Designing a minibinder against ribosomal protein bL9

The target is large ribosomal subunit protein bL9 from Flavobacteriia.

Target sequence: MNVILRQDVEGLGFEFEVVSVKPGYARNFLIPRGLATVATPNNVKALNEVLEARKAEEASLISAAKEKAAKLEGLVVKIEAKVGTGDKLFGSVNNGDLAEALVKAGVEIEKKNIKIPGNTIKRLGKYEAKVRFHREVEVDYGFEIIPDAASIKAAEEAAKTRAELAKLDAEKAAKANTEEGSFFNFDNPIYANDKKAKKEEVSEEVTTEETPSTEE

Starting binder sequence: SLEEIMEALERRLEEAFDELLDEIGDDETEEEFYERAAKAFKKIIKDVAKRFNVTEKEAKEVMRLYMAKIEDPFLFVQFKKIYDKIERQ

Co-folded model of the target and the binder:
């Protein structure tokens, strides 16, 4: 069902835009609330007459939107995000995060005018979003999601922590070898120390119990 | 064997962590996430210990050895945090 938006509607479009929606959504929500009207041929004709009358103003708005779009083409935006594992984020990146990054970079945009495929991004990498500055001005914008500073710092320190763990394991293994084995259950030096105590116990038992007992 | 226990821990812990990341709620703090992750990891360690007829302490030690072999620095950081939280409890 086609409707004419009477104001900007998040997720649908701008005022005066003709959009296709499910009939129930139009009849039960958009139209009763005054957010849209049915896109009948007469209503579309009336819309076109309004747009024609506002042509100079609309051209000014389109020109301003094209200037914003041109600024966007010159920007390289990298969104810093916390990394969970490999390239998977701790959380996600959405259109609000991109809008925030673009505003920081000097491009005025609201999150409602940005569409990310799948609505959220959960992995590092390069992505594209649709950024719409006007009914007639929409661009595909490429951006990158990179690890944040805290994640990079922790990952850089991971090599030291991992080396320390490996050193402790090597020290335990070296200590185990000195004490007759490895530090795992079946080669464990604790088990070898028990063997040393058992050797002394067995030696004492053999000496005291078996040798002298037999003679009497 | 050590290799079989390590492979079981590697597979199950990594699968569990991937699922935990997918299940992060909007209102879940980092502290709440790591508590939930530690609980899930404790259960896996207990299950693996039982399956391979070793103590939970021995299974935790095998996990520590596995962590030293993690080449992904981001994964290592996460598993180290979870392991340390398990040890404090």
């Amino acid at each position: 069902m086609n409707v004419i938006l009477r104001q900007d509607v998040e997720g649908l479009g701008f005022e005066f835009e003709v959009v296709s929606v499910k009939p129930g959504y139009a009849r039960n929500f958009l139209i009763p609330r005054g957010l849209a009207t049915v896109a009948t041929p007469n209503n579309v004709k009336a819309l076109n007459e309004v747009l024609e009358a506002r042509k100079a103003e609309e051209a000014s708005l389109i020109s301003a939107a094209k200037e914003k779009a041109a600024k966007l083409e010159g920007l390289v935006v990298k969104i810093e995000a916390k990394v969970g594992t490999g390239d998977k984020l701790f959380g996600s990146v959405n259109n609000g995060d991109l809008a925030e990054a673009l505003v920081k970079a000097g491009v005025e945009i609201e999150k409602k005018n940005i569409k990310i495929p799948g609505n959220t991004i959960k992995r590092l990498g390069k992505y594209e979003a649709k950024v719409r500055f006007h009914r007639e001005v929409e661009v595909d914008y490429g951006f990158e999601i990179i690890p944040d500073a805290a994640s990079i710092k922790a990952a850089e320190e991971a090599a030291k922590t991992r080396a320390e763990l490996a050193k402790l394991d090597a020290e335990k293994a070296a200590k185990a070898n000195t004490e007759e084995g490895s530090f795992f259950n079946f080669d464990n030096p604790i088990y070898a120390n028990d063997k040393k105590a058992k050797k002394e116990e067995v030696s004492e038992e053999v000496t005291t119990e078996e040798t002298p007992s037999t003679e009497e | 064997s050590l290799e079989e226990i390590m492979e079981a821990l590697e597979r199950r812990l990594e699968e569990a962590f991937d699922e935990l990341l997918d299940e992060i709620g909007d209102d879940e703090t980092e502290e709440e996430f790591y508590e939930r992750a530690a609980k899930a990891f404790k259960k896996i360690i207990k299950d693996v210990a039982k399956r391979f007829n070793v103590t939970e302490k021995e299974a935790k030690e095998v996990m520590r050895l596995y962590m030293a072999k993690i080449e992904d620095p981001f994964l290592f950081v996460q598993f180290k945090k979870i392991y340390d939280k398990i040890e404090r409890q």

Every structure and binding effect described here is a computer prediction, not a measurement.

1. How does the starting binder fare with tyrosine in place of both Phe74 and Phe76, and leucine in place of Gln78, all in helix 4?

Result: Predicted affinity decreases, so the start remains the running best. Originally, Phe74 rests against target Val83, Pro147, Ser151 and Ala155, Phe76 against target Ala158, Thr161, Arg162 and Leu165, and Gln78 against target Gly84. The mutant cannot be placed reliably on the target, leaving it unclear whether an added hydroxyl or the lost amide is responsible.

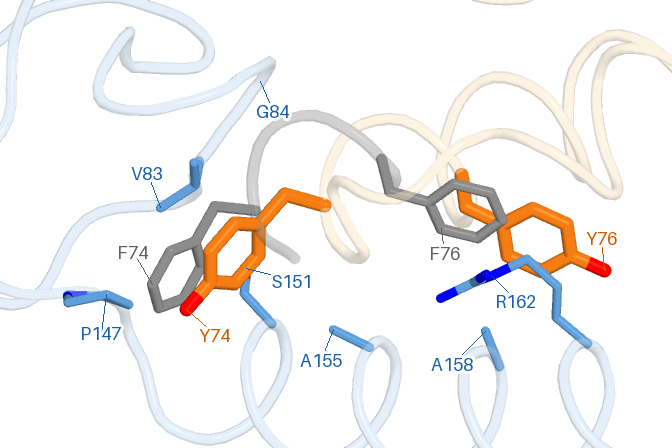
Tyrosines in place of Phe74 and Phe76 near target Val83 and Arg162, with old side chains gray, new ones orange and target residues blue. In every panel, a dashed line is a polar contact in that particular model; the discussion ignores those that don't recur across predictions.

2. What happens with histidine in place of Leu21 (helix 1), serine in place of Met67 (helix 3) and histidine in place of Lys81 (helix 4)?

Result: Predicted affinity decreases sharply, and no dependable binding geometry emerges. Binder Leu21 had nestled against target Gly84, Thr85, Lys88 and Phe90, a patch that may suit leucine better than a polar ring. Binder Met67 had no lasting contact, and Lys81 only a like-charge encounter with target Lys82.

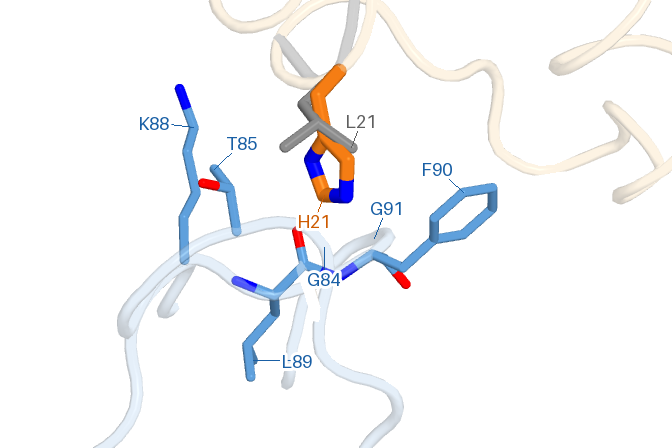
Histidine in place of Leu21, overlaid on the earlier pose beside target Lys88 and Phe90.

3. What follows from tyrosine in place of Leu2 (helix 1), serine in place of Ile24 (a loop) and glycine in place of Lys81 (helix 4)?

Result: There is a large decrease in predicted affinity, with the mutant's placement uncertain. Binder Leu2 had touched target Phe184, and Ile24 target Phe90. Serine offers that ring little nonpolar surface and glycine may loosen the helix, though the swaps' effects cannot be separated.

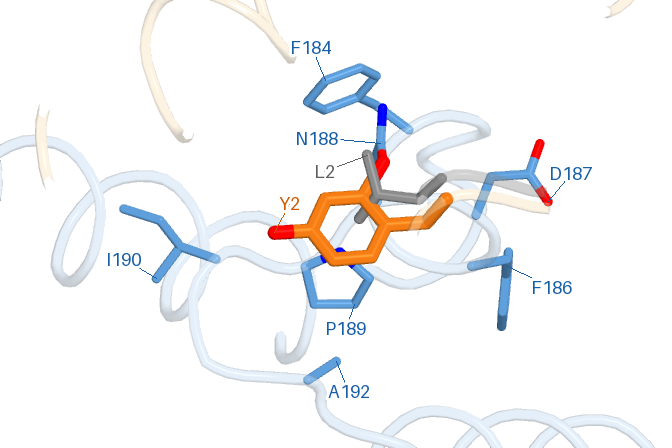
Tyrosine in place of Leu2, near target Phe184 and Phe186.

4. How does the binder respond to methionine in place of Leu21 and histidine in place of Phe76?

Result: Predicted affinity decreases greatly, and the new contacts are unresolved. The swaps alter hydrophobic contacts with both the target's Phe90 loop and its Arg162 helix. Histidine, smaller and more polar than phenylalanine, may cover that helix poorly, but the flexible methionine could also contribute.

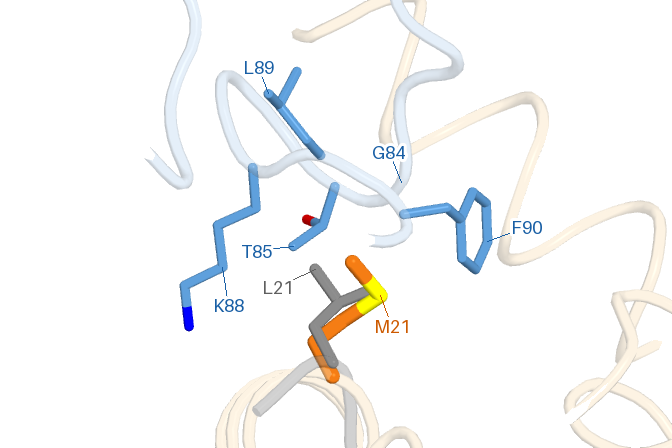
Methionine in place of Leu21, near target Thr85, Lys88 and Phe90.

5. What is the effect of asparagine in place of Val77 and isoleucine in place of Lys81, both in helix 4?

Result: Predicted affinity is about the same, and neither swap is kept. The binder shifts, with Asn77 meeting target Ala158 where valine met target Ala154. Binder Ile81 removes the like-charge pairing with target Lys82 but finds no steady partner. Both positions may be tolerant, or the effects may cancel.

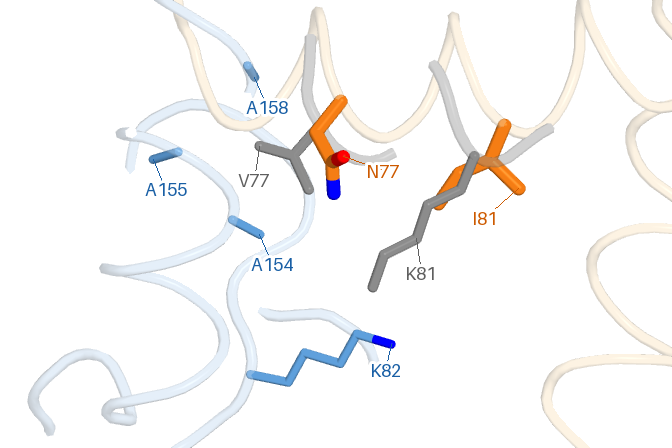
Asparagine in place of Val77 and isoleucine in place of Lys81, with target Lys82, Ala154 and Ala158.

6. What about isoleucine in place of Leu75 and glutamine in place of Phe76, neighbors in helix 4?

Result: A steep decrease in predicted affinity follows, without a trustworthy pose. Binder Leu75 had leaned on target Thr85, and branching nearer the backbone could disturb that fit. Glutamine probably cannot replace the broad nonpolar face that Phe76 offered the target helix.

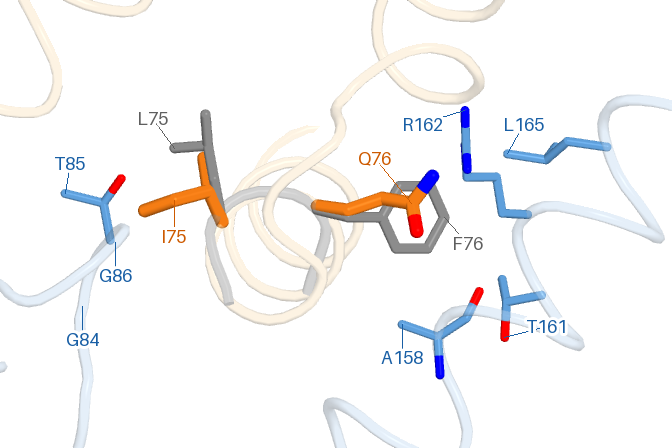
Isoleucine in place of Leu75 and glutamine in place of Phe76, overlaid on the earlier pose by target Thr85 and Arg162.

7. How does a mutant fare with aspartate in place of Glu58 (helix 3), arginine in place of Glu71 (a loop) and glutamate in place of Phe76?

Result: Its predicted affinity decreases, and its position is uncertain. Binder Glu58 and Glu71 had only grazed target Asn185 and Arg162, respectively. Putting a charge into Phe76's hydrophobic contact is a plausible cost, and the new arginine might also repel target Arg162.

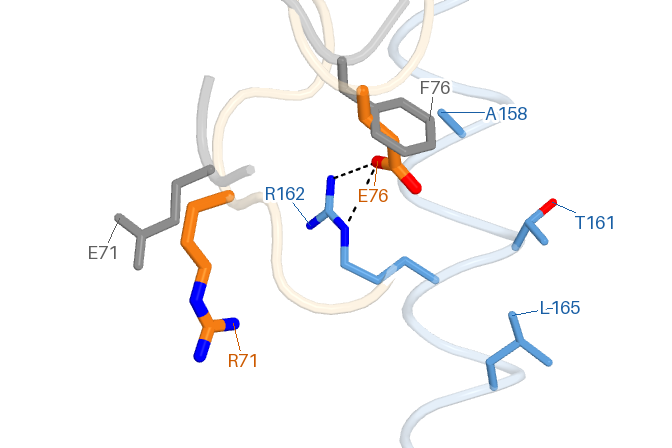
Glutamate in place of Phe76 and arginine in place of Glu71, near target Arg162 and Leu165.

8. What comes of alanine in place of Lys69 (helix 3) and glutamate in place of Gln78?

Result: Predicted affinity decreases, with no reliable model of the complex. Binder Lys69 had merely brushed target Arg162, while Gln78 lay against target Gly84. Glutamate keeps glutamine's shape but is negative and cannot donate a side-chain hydrogen bond, which may suit the target's backbone here poorly.

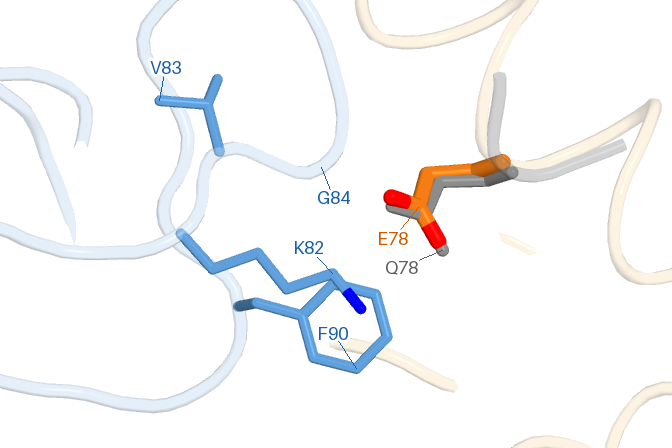
Glutamate in place of Gln78, near target Val83, Gly84 and Phe90.

9. What happens with serine in place of Asp22 (helix 1) and isoleucine in place of Phe76?

Result: The pair decreases predicted affinity and leaves the pose in doubt. Serine cannot keep Asp22's salt bridge to target Lys88. Isoleucine is hydrophobic but lacks the reach of Phe76's ring along the target helix. Either loss could matter.

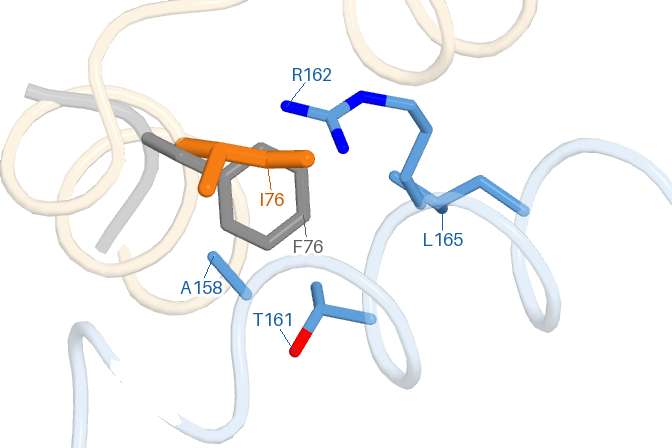
Isoleucine in place of Phe76, with target Ala158, Thr161, Arg162 and Leu165.

10. What is the effect of histidine in place of Phe17 and serine in place of Asp18, both in helix 1, plus methionine in place of Phe74?

Result: Predicted affinity decreases, and the new contacts cannot be assigned. Binder Phe17 had covered target Gly84 and Thr85, while Asp18 held target Lys88 through a salt bridge and a backbone hydrogen bond. Giving up that charge and two phenyl rings together leaves several possible causes.

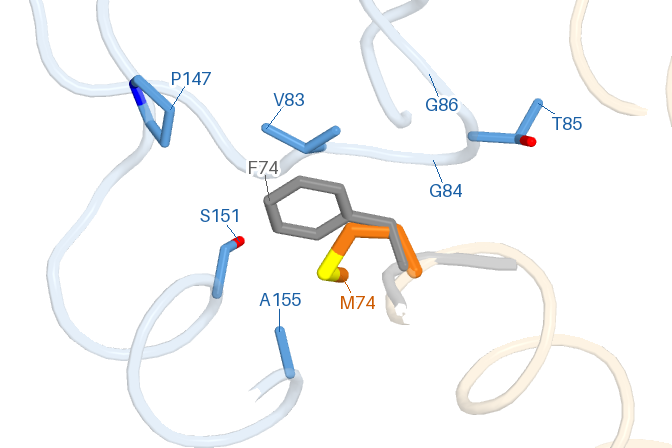
Methionine in place of Phe74, near target Val83, Pro147 and Ala155.

11. How does the binder do with methionine in place of Leu65 (helix 3) and tyrosine in place of Phe74?

Result: Predicted affinity increases, making this mutant the running best. Binder Leu65 had contacted target Asp169, Phe183 and Phe184, whereas Met65 only skims target Asp169 and Ile190. Binder Tyr74 keeps a ring against target Val83, Ser151 and Ala155 but loses Pro147. These contacts do not explain the gain, though it suggests that Tyr74 was not the first mutant's main problem.

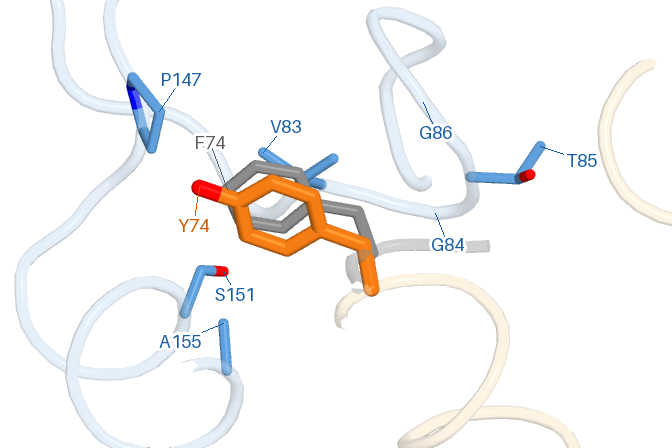
Tyrosine in place of Phe74, near target Val83, Ser151 and Ala155.

12. What follows from glycine in place of Asn53 (a loop) and glutamine in place of Glu58?

Result: Predicted affinity hardly changes, so the running best stands. Binder position 53 has no steady target contact either way. Binder Glu58 touches target Pro189 in the running best, while Gln58 just brushes target Phe183 and Phe184. Both positions appear peripheral.

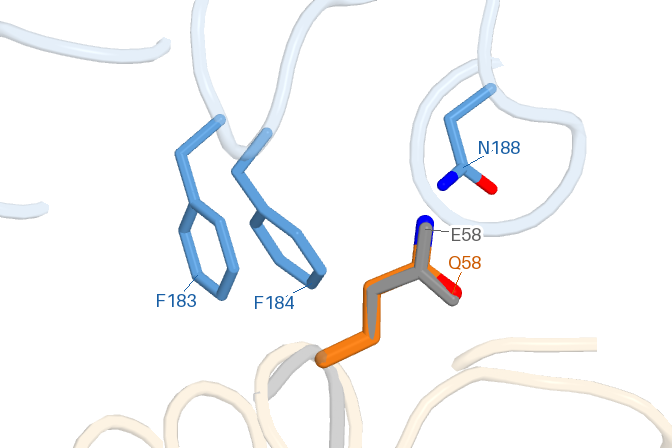
Glutamine in place of Glu58 near target Phe183 and Phe184, with the old binder overlaid on the new pose.

13. What about methionine in place of Ile70 (a loop) and histidine in place of Gln78?

Result: Predicted affinity increases, and both swaps are carried forward. Binder Met70 retains a backbone hydrogen bond to target Arg162. Like glutamine in the previous running best, His78 hydrogen-bonds to the backbone of target Val83 and lies against Gly84 and Phe90, where its flat ring may fit better. As the binder shifts, its Glu61 gains target Phe183 and its Tyr34 loses target Phe90. Neither swap can take sole credit.

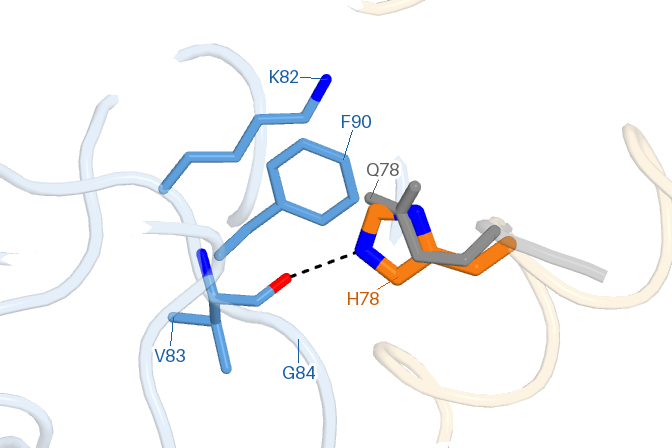
Histidine in place of Gln78, near target Val83, Gly84 and Phe90.

14. How does the running best respond to lysine in place of Asp22 and glutamine in place of Glu87 (helix 4)?

Result: Its predicted affinity decreases. The charge reversal is the likelier cause, since binder position 87 has no stable contact before or after. The salt bridge to target Lys88 disappears, and Lys22 only grazes target Lys122. In the shifted pose, binder Glu30 gains packing against target Lys82, but binder Asp18 loses its backbone hydrogen bond to target Lys88.

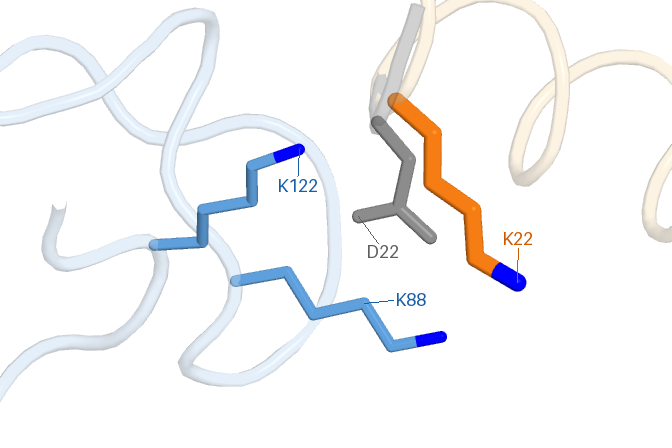
Lysine in place of Asp22, with target Lys88 and Lys122.

15. What comes of leucine in place of Met67 and aspartate in place of His78?

Result: Predicted affinity decreases markedly, and no credible pose is found. Binder Met67 had made only glancing contact with target Arg162. Aspartate lacks both the ring that met target Phe90 and a donor for the target's Val83 backbone. Together with the earlier glutamate, this suggests that acids suit position 78 poorly.

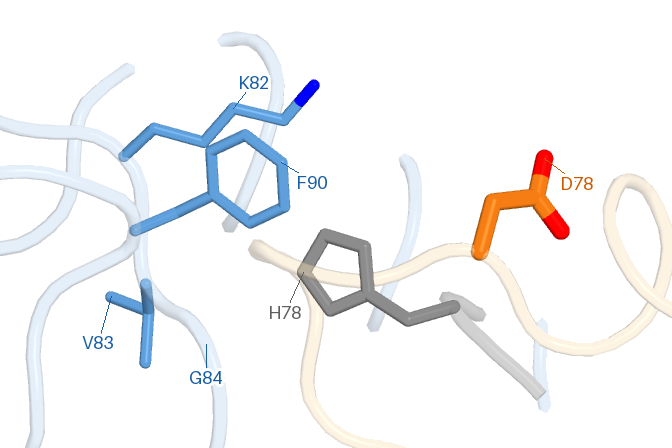
Aspartate in place of His78, overlaid on the earlier pose by target Val83 and Phe90.

16. What happens with histidine in place of Leu75 and isoleucine in place of Phe76?

Result: The decrease in predicted affinity is large. Binder His75 keeps the contact with target Thr85 and adds a hydrogen bond to it. However, Ile76 reaches only target Ala158, giving up Thr161, Arg162 and Leu165. That lost coverage, perhaps with a cost for burying polar histidine, seems to outweigh the new bond.

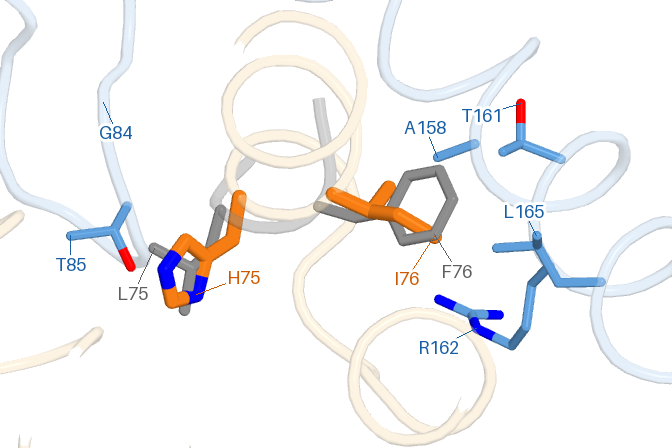
Histidine in place of Leu75 and isoleucine in place of Phe76, near target Thr85, Ala158 and Arg162.

17. What is the effect of phenylalanine in place of Ile24, isoleucine in place of Val54 (a loop) and methionine in place of Leu75?

Result: Predicted affinity increases, and all three swaps join the running best. Binder Phe24 keeps target Phe90, adds Gly91 and makes a backbone hydrogen bond to Lys122. Binder Met75 still touches target Thr85 and gains a backbone-to-backbone hydrogen bond with Gly84, while position 54 stays without a steady partner. As the pose adjusts, binder Leu21 and Asp22 also form backbone hydrogen bonds to target Lys122, and binder Tyr34 regains target Phe90, although binder Asp18 loses its backbone bond to target Lys88. The larger ring and flexible methionine may together seat the target's loops better.

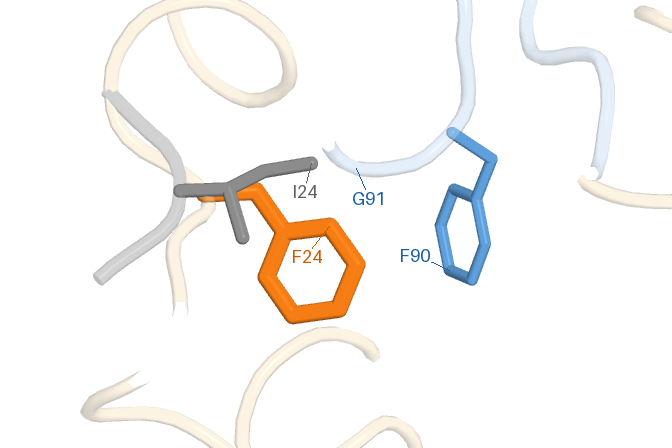
Phenylalanine in place of Ile24, beside target Phe90 and Gly91.

18. How does a mutant fare with isoleucine in place of Leu2 and proline in place of Glu58?

Result: Predicted affinity holds roughly level, and the swaps are not kept. Binder Ile2 trades target Phe186 for light contact with Ile190 and Tyr191. Binder Pro58 meets target Tyr191, where glutamate had no lasting partner. A shift lets binder Asp26 hydrogen-bond to target Asn94 and binder Arg64 touch target Leu165, but brings binder Glu61 near the like-charged target Asp169. Gains and losses may balance.

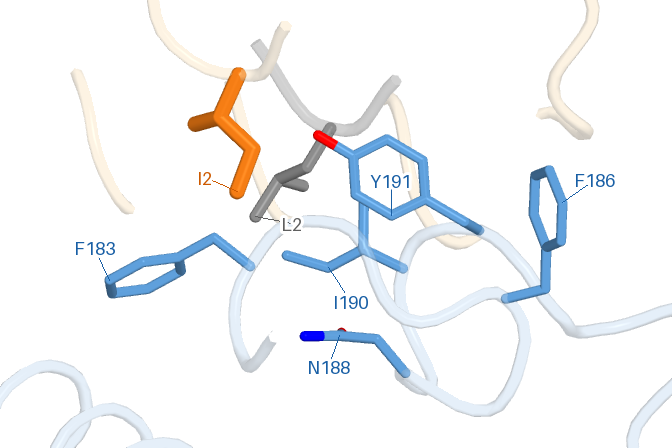
Isoleucine in place of Leu2, near target Phe186, Ile190 and Tyr191.

The best design overall is mutant 17, with a confidently modelled interface and predicted affinity far above the start. Its accumulated swaps give it Phe24, Ile54, Met65, Met70, Tyr74, Met75 and His78.

Final binder sequence: SLEEIMEALERRLEEAFDELLDEFGDDETEEEFYERAAKAFKKIIKDVAKRFNITEKEAKEVMRMYMAKMEDPYMFVHFKKIYDKIERQ

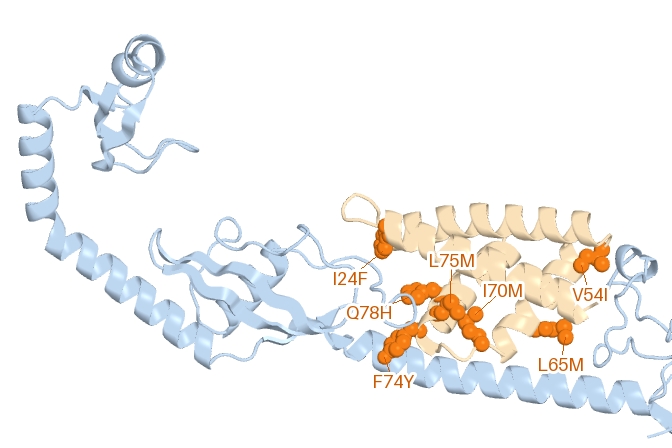
The final complex, with the target pale blue, the binder pale orange and side chains that differ from the start as orange spheres.

The predictions favor a binder that grips both the target's loop from Lys82 to Gly91 and its helix from Ser151 to Asp169. At the loop, they favor hydrophobic side chains at binder positions 17, 21 and 75, with the rings of Phe24, Phe33 and Tyr34 gathered around target Phe90. Binder position 78 appears to need a hydrogen-bond donor such as histidine. Acids at binder positions 18 and 22 pair with target Lys88, and binder Glu30 pairs with target Lys82.

Along the target helix, the predictions favor an aromatic ring at binder position 74 and phenylalanine at 76, supported by backbone hydrogen bonds from positions 68 and 70 to target Arg162 and a salt bridge from binder Arg64 to target Asp169. Every mutant replacing Phe76 loses predicted affinity, although each carries other swaps too. With the same caveat, the predictions argue against replacing binder Leu21, removing the acid at 22, putting a small polar residue at 24 or introducing an acid at 78.